Substitutions in a nanobody designed against HisH

The target was bacterial HisH, the glutaminase subunit of imidazole glycerol phosphate synthase, an enzyme of histidine biosynthesis. The site combined strand residues, including K108, I110, P111 and D150, with loops around F94 and R113, so it mixed nonpolar side chains, charges and accessible backbone. Every structure and outcome described here was computed, and none was measured.

Target sequence: MNRLTVGLVDYGVGNLTSVTHALHDAGFRVRLAGDSTVLDACDVLLLPGVGAFPSAMKKLRDTGLDVYLRNAAKTNRPLLGICLGMQLLAEESFEMGHSKGLGILAGKVIPLRDTPWHIGWNSLKCTMSDSALHSSHGEFFYFNHSFALDGASEHVSAVTHVPGPVTAAVRHGRIAGLQFHPEKSQRAGTSLLRTLIQDIAHA

Starting nanobody sequence: EVQLVESGGGQVETGGSLRLSCQASGSIRLVRLYAWFRQRPGKEREFVATIDVGPGKTTYGSSVKGRFTISRDNAKSTVYLQMNSLKPEDTAVYYCYALGFGRKSWGQGTQVTVSS

The two are predicted to dock like this:
Amino acid sequence: MNRLTVGLVDYGVGNLTSVTHALHDAGFRVRLAGDSTVLDACDVLLLPGVGAFPSAMKKLRDTGLDVYLRNAAKTNRPLLGICLGMQLLAEESFEMGHSKGLGILAGKVIPLRDTPWHIGWNSLKCTMSDSALHSSHGEFFYFNHSFALDGASEHVSAVTHVPGPVTAAVRHGRIAGLQFHPEKSQRAGTSLLRTLIQDIAHA
Amino acid sequence: EVQLVESGGGQVETGGSLRLSCQASGSIRLVRLYAWFRQRPGKEREFVATIDVGPGKTTYGSSVKGRFTISRDNAKSTVYLQMNSLKPEDTAVYYCYALGFGRKSWGQGTQVTVSS
Repeated sequence: MNRLTVGLVDYGVGNLTSVTHALHDAGFRVRLAGDSTVLDACDVLLLPGVGAFPSAMKKLRDTGLDVYLRNAAKTNRPLLGICLGMQLLAEESFEMGHSKGLGILAGKVIPLRDTPWHIGWNSLKCTMSDSALHSSHGEFFYFNHSFALDGASEHVSAVTHVPGPVTAAVRHGRIAGLQFHPEKSQRAGTSLLRTLIQDIAHA
Repeated sequence: EVQLVESGGGQVETGGSLRLSCQASGSIRLVRLYAWFRQRPGKEREFVATIDVGPGKTTYGSSVKGRFTISRDNAKSTVYLQMNSLKPEDTAVYYCYALGFGRKSWGQGTQVTVSS
């Protein structure tokens, strides 16, 4: 099979070196771009993110990538959001007030219930049988977040416990999201990226 | 299911104050966040304030920050919005909102009218 090209969406967020390296290690070509012409040529779009939801959404709007990503979702382009990038796909967030998200996936971003933050390694419990995440069940991944997606319902593909259930992954068709950082999760993260990106590309 | 009933709306002069109440009942143990939203005439519903159920952290919309205070009385299952230094542009229907575990609930709304 020909190597897939992942369009790593650049909307002005910082250091994407770890994500780029993880995608290369998973066997993908990577194009880091904020330009629609370059991103249109990619097989899978990856929305990264660090920092606060409101500032990330502002950067997406200022670059026009919010409209681009909504249109990509409407035209059934494979799309993966990582950490803040997954949260940006949601309807809205209550981080630092209230902000509309991209509205691509069902759910709302709210504070964690039982802790002010979830930082460190934690196990994944897959909730979908025969999912692309099957081999990741029980494996450990690196989390670093204070907010979580609530209300994704049947689209939840994995949870972690803190100590109650927290959405760790979502899947709806060719659209997926991960709350953890697969680029910081060593071999388990690389294996998951390879399997999941291949799966949404060919869904 | 969570039921929310607002009260305390009414008419007040510019510079005045009002306190809104939102009584929550039902499955309130599942609520993670309470909020106030408002809908000004001819406008979309907009965010006013939040209070999370855990540590009780509050946030505010930029147009009300410093003038409005959200608070919660756990024993009475009531959320309050203290509105001070009211302006004509604060005229709106105010809605209480509860969110948690994939469920959302809106109150019926209470009218606040700020006269010149």

Residues were numbered sequentially along each chain, without an antibody numbering scheme. At the start, binder L33, F37, T50, Y97 and L99 gathered around target F94, while binder R32 and F101 lay against target R113. All substitutions were in the binder, and each candidate was compared with the baseline, the best design up to that point.

Given T50→I in CDR2 and L99→Q in CDR3, the binder was predicted to bind far worse. Both original residues had packed on target F94, and L99 also on K108 and I110. The candidate could not be placed reliably, so its contacts were unknown. A polar amide may have suited that nonpolar patch poorly, but the two changes were not separated.

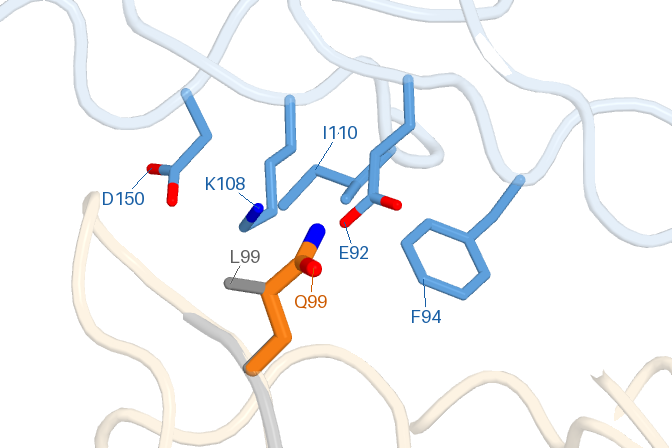
L99→Q, laid onto the earlier design's pose near target F94, K108 and I110, with the old side chain gray, the new one orange and target residues blue. Only one of the repeated predictions is pictured each time, with dashes for its possible hydrogen bonds; a bond that most other predictions lack is treated as absent in the text.

The D52→Y variant, altered in CDR2, was predicted to bind more strongly. The aspartate had only grazed target P111. Tyrosine packed on target P111 and F147 and hydrogen-bonded to the backbone of F94. Binder L33 also gained target I110, while binder T50 eased off F94. A ring tipped with a hydroxyl seemed well matched to nonpolar side chains lying beside free backbone. This candidate became the baseline.

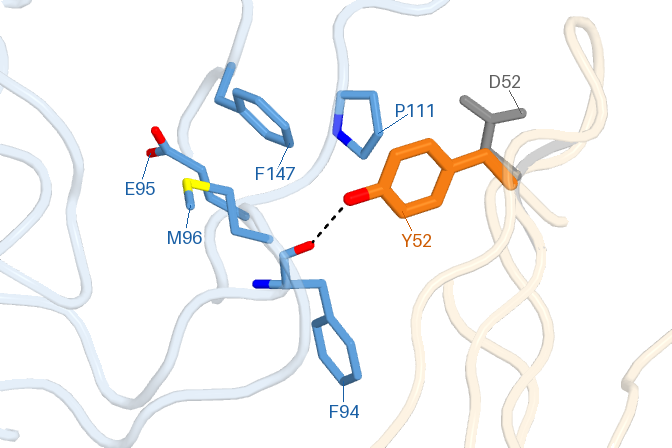
D52→Y with target F94, M96, P111 and F147.

With L33→F in CDR1 and Y97→F in CDR3 engineered in, the nanobody was expected to be a much looser partner. Binder L33 had rested on target F94 and I110, and binder Y97 on F94. No dependable binding geometry emerged. Crowding by the larger residue at 33 and loss of the hydroxyl at 97 were both possible causes.

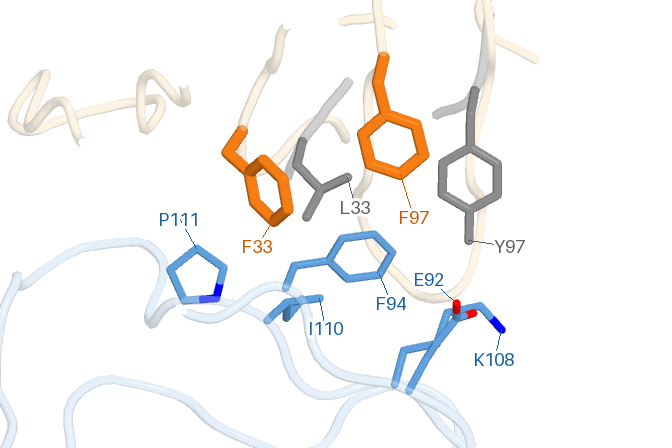
L33→F and Y97→F with target F94, I110 and P111.

The complex bearing G54→L in CDR2 was computed to be about as tight as the baseline's. Glycine had made no lasting contact, and leucine reached target D114. A charged loop residue may have offered little reward for a hydrocarbon side chain. The baseline was unchanged.

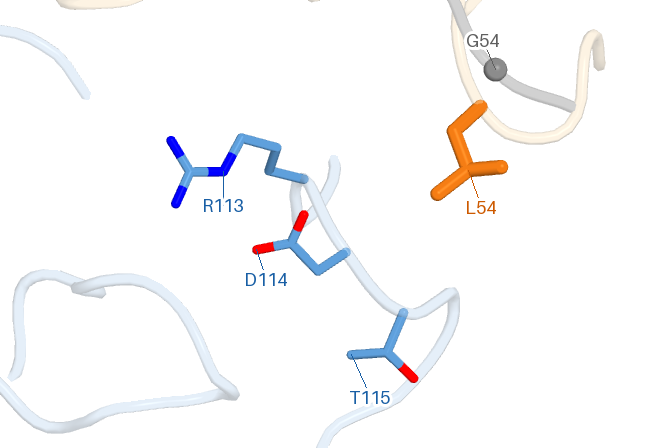
G54→L with target R113, D114 and T115.

When given F101→W in CDR3, the binder was predicted to bind much more weakly. Tryptophan packed on target R113 and kept the backbone hydrogen bond to target D150, just as phenylalanine had. The contacts did not explain the loss.

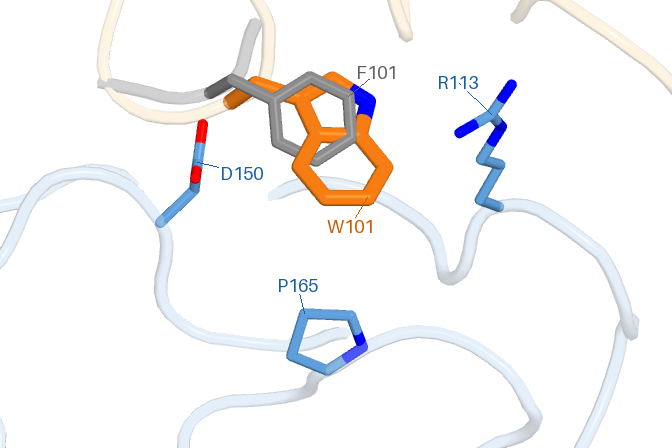
F101→W with target R113, D150 and P165.

The variant with K104→S in CDR3 was modelled as binding more tightly. The lysine had sat close to target K108, placing positive charge against positive charge, whereas serine scarcely met it. With no new bond formed, relief of repulsion was the likeliest reason. Serine joined Y52 in the baseline.

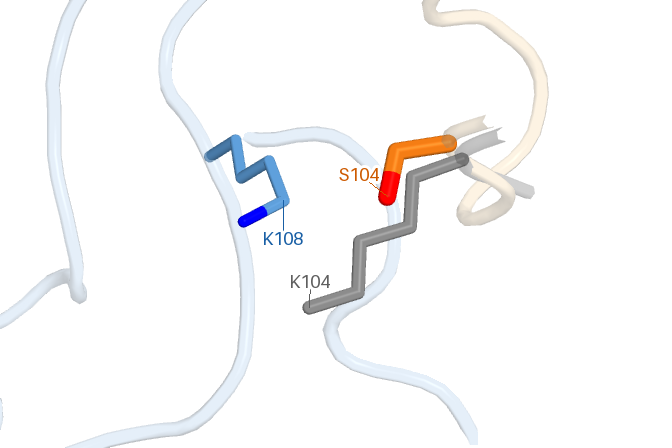
K104→S with target K108.

With F101→W engineered into this newer baseline, the target was expected to find it a looser partner. This time tryptophan spread over target I110, L112, R113 and D150 but gave up the backbone hydrogen bond to D150. Binder R32 and L33 both lost target I110, and binder Y52 left F147 while gaining hydrogen bonds to the backbone of target M96 and G97. The larger ring appeared to win its contacts at its neighbours' expense.

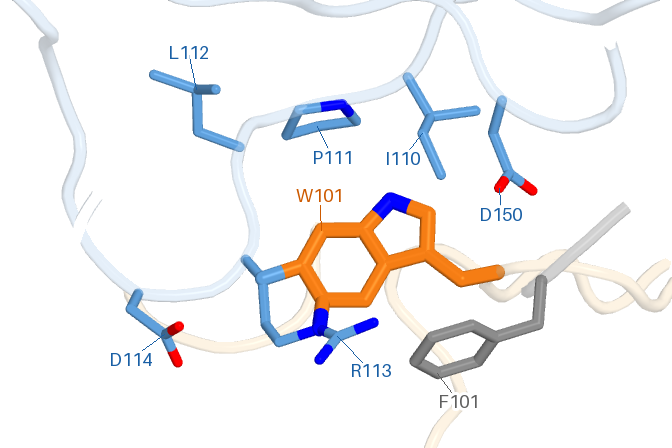
F101→W with target I110, L112, R113 and D150.

The complex bearing both L99→V and F101→W in CDR3 was computed to be tighter than the baseline's. Valine kept leucine's packing on target F94, K108 and I110. Tryptophan only brushed target R113 and D150, without phenylalanine's backbone bond, and binder Y97 gained a hydrogen bond to target E92. Since F101→W alone had fared worse on the same baseline, valine made the difference in this pairing, perhaps by letting the loop accommodate the larger ring. Valine was never tried alone, and both substitutions were carried forward.

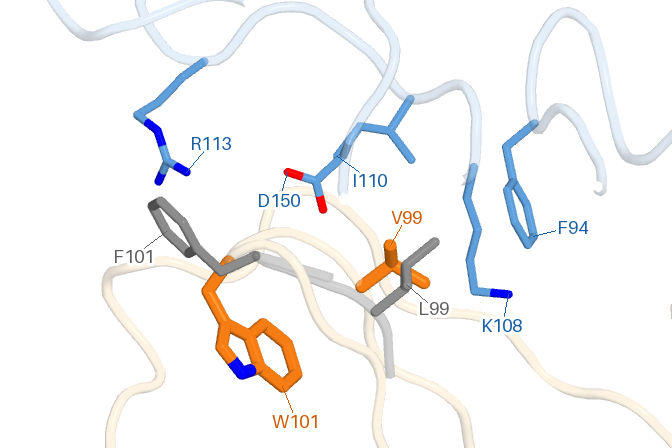
L99→V and F101→W with target F94, K108, I110, R113 and D150.

Given T50→S in CDR2 along with G102→D and R103→Q in CDR3, the binder was predicted to bind far worse. Residue 102 kept its backbone hydrogen bond to target D150 but now brought a second carboxylate beside it, and residue 103, still only skimming D150, lost its positive charge. Serine 50 gave up a faint touch on target F94. Binder W101 gained packing on target I110 and D150, but binder L33 lost I110 and Y97 lost its bond to E92. Repulsion at D150 was a plausible contributor, though not an isolated one.

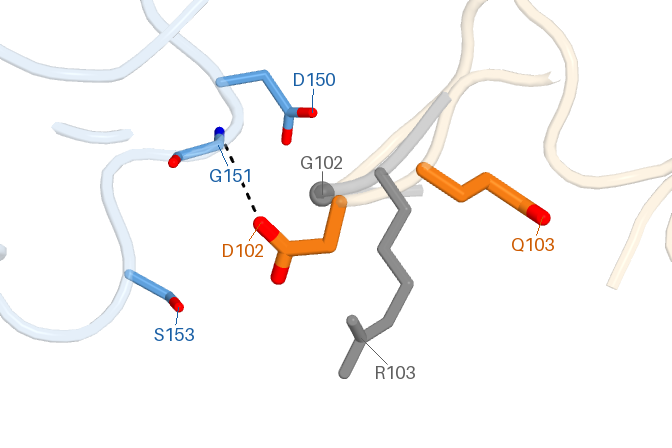
G102→D and R103→Q with target D150, G151 and S153.

The variant combining I28→T in CDR1 with G54→L and P55→T in CDR2 was expected to bind more strongly. None of the original residues had held a steady contact, and T28 made none either. Leucine 54 now packed on target T115 and P116, a less polar surface than D114, and T55 grazed P116. Binder R32 formed a salt bridge with target D150 and let go of the L112 backbone, while binder Y97 lost its bond to target E92. G54→L alone had been neutral on an earlier baseline, so replacing the rigid proline may have repositioned it, but credit belonged to the set. All three entered the baseline.

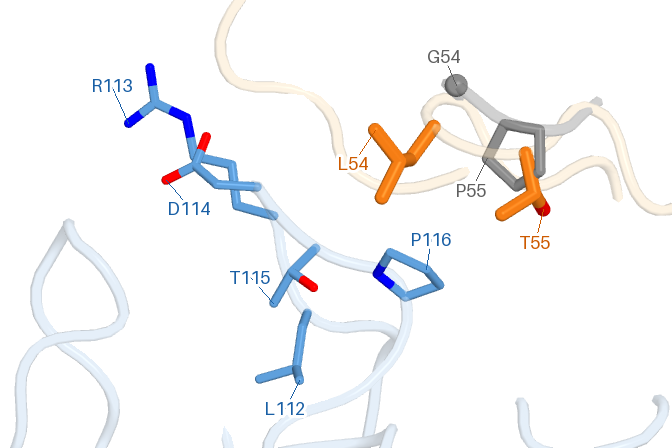
G54→L and P55→T with target D114, T115 and P116.

With R32→F and L33→F in CDR1 and W101→K in CDR3 engineered in, the binder was expected to be a far looser partner. F32 kept target I110 and R113 and added L112, but could not form the salt bridge to D150. F33 added target P111 to F94 and I110, and K101 traded a faint touch on target D150 for a hydrogen bond to the P165 backbone. The extra packing may not have repaid the lost charge pair. L33→F had again accompanied a large loss, though never by itself.

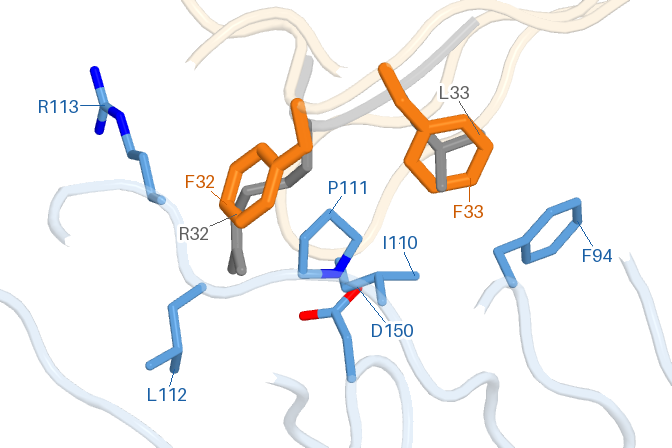
R32→F and L33→F with target F94, I110, P111, R113 and D150.

The complex bearing T50→F, Y52→L and L54→V, all in CDR2, was modelled as much looser than the baseline's. F50 turned light touches on target F94 and G97 into packing. L52 kept target P111 but lost F147 and the backbone bonds to F94 and M96, and V54 moved from target T115 and P116 to R113. Binder T59 lost target M96 and its bond to G97. In CDR3, Y97 bonded to target E92, W101 bonded to D150, and V99 shifted from I110 to K108. The loss of CDR2's hydrogen bonds to the target loop seemed the likeliest cost.

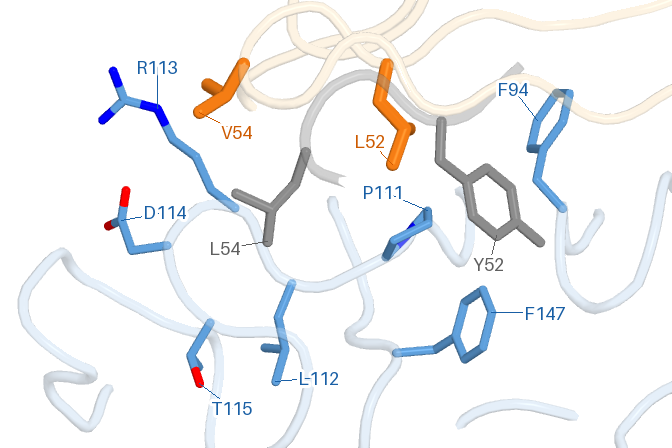
Y52→L and L54→V with target F94, P111, R113, T115 and F147.

Given L33→S and A35→S in CDR1 and G102→S in CDR3, the binder was predicted to bind much worse. L33 had covered target F94 and I110, A35 had just reached F94, and G102 had bonded through its backbone to target D150. The modelling settled on no trustworthy arrangement. Small polar side chains may have left F94 poorly covered, or the loop may have needed glycine's flexibility.

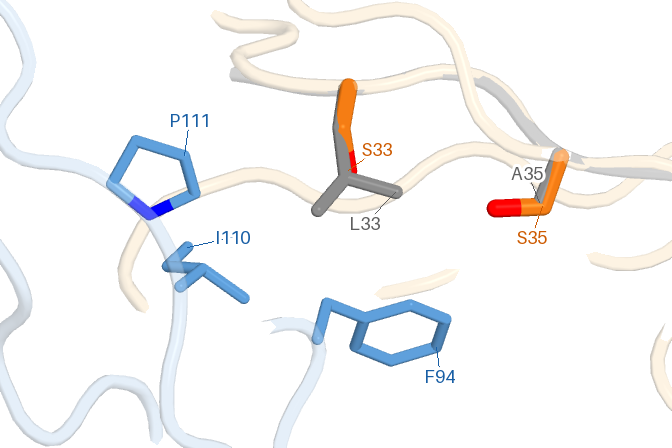
L33→S and A35→S, laid onto the earlier design's pose, with target F94, I110 and P111.

The variant carrying Y52→E in CDR2 with W101→F and S104→E in CDR3 was predicted to bind less strongly. E52 retained only target P111, losing F147 and the backbone bonds, while residue 101 remained marginal. E104 formed a salt bridge with target K108 but also lay near the like-charged target E92. Binder L33 slid from target I110 to P111, and a salt bridge between the binder's framework E44 and target K100 disappeared. The new charge pair apparently could not offset these losses.

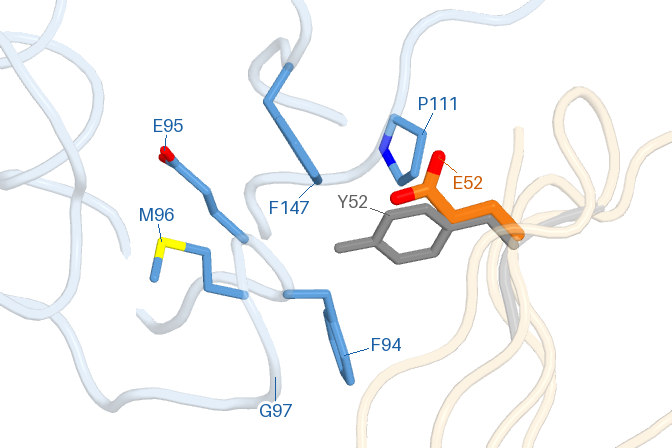
Y52→E with target F94, M96, P111 and F147.

With G100→R and S104→N engineered into CDR3, the target was expected to find the binder a much looser partner. Glycine had lightly touched target I110 and D150. Arginine bonded through its backbone to target K108, and N104 packed on the lysine that serine had only grazed. Binder R32 and L33 both lost target I110, and R32 exchanged its D150 salt bridge for P111 and the R113 backbone. Binder Y52 gained a bond to target G97. Added bulk in CDR3 may have displaced CDR1.

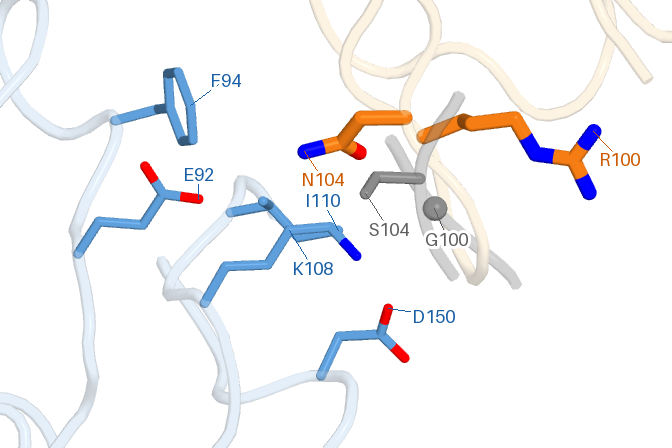
G100→R and S104→N with target K108, I110 and D150.

The complex bearing R103→K in CDR3 was computed to be about as strong as the baseline's. Both side chains were positive and made only glancing contact with target D150, which fitted the neutral result. Arginine stayed.

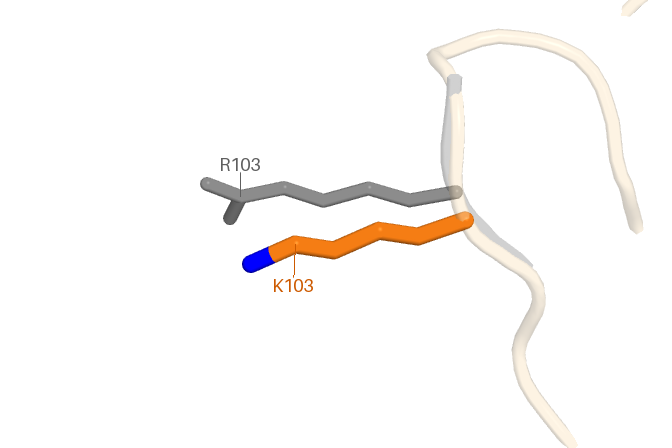
R103→K, with no target residue close enough to be drawn.

The best design overall carried I28→T, D52→Y, G54→L, P55→T, L99→V, F101→W and K104→S. It was predicted to bind far better than the starting nanobody, and its interface was modelled with confidence.

Final nanobody sequence: EVQLVESGGGQVETGGSLRLSCQASGSTRLVRLYAWFRQRPGKEREFVATIYVLTGKTTYGSSVKGRFTISRDNAKSTVYLQMNSLKPEDTAVYYCYAVGWGRSSWGQGTQVTVSS

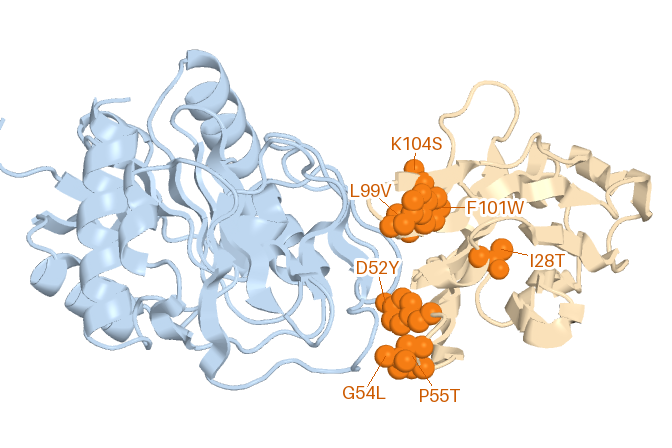
The whole final complex, with the target pale blue, the binder pale orange and the side chains that differ from the start as orange spheres.

Overall, the predictions favored nonpolar cover for target F94 and I110, shared among binder L33, F37, Y97 and a compact V99. They favored tyrosine at binder 52, whose ring met target P111 and F147 while it hydrogen-bonded to the F94 and M96 backbone. Binder F47 and T59 held the same loop around target G97, and L54, alongside T55, extended the interface to target T115 and P116. The favored charges were complementary, with binder R32 at target D150 and binder E44 at target K100. Binder G102 added a backbone bond to D150, and a small neutral residue suited position 104.

The predictions disfavored lysine at binder 104, facing target K108, and tryptophan at 101 while 99 remained leucine. On weaker evidence from combined substitutions, they also argued against an acid beside target D150, added bulk at binder 33 or 100, polar replacements at 33 or 99, and removal of R32 or Y52. New contacts were seldom a predicted gain when they came with the loss of established ones around target F94, I110 and D150.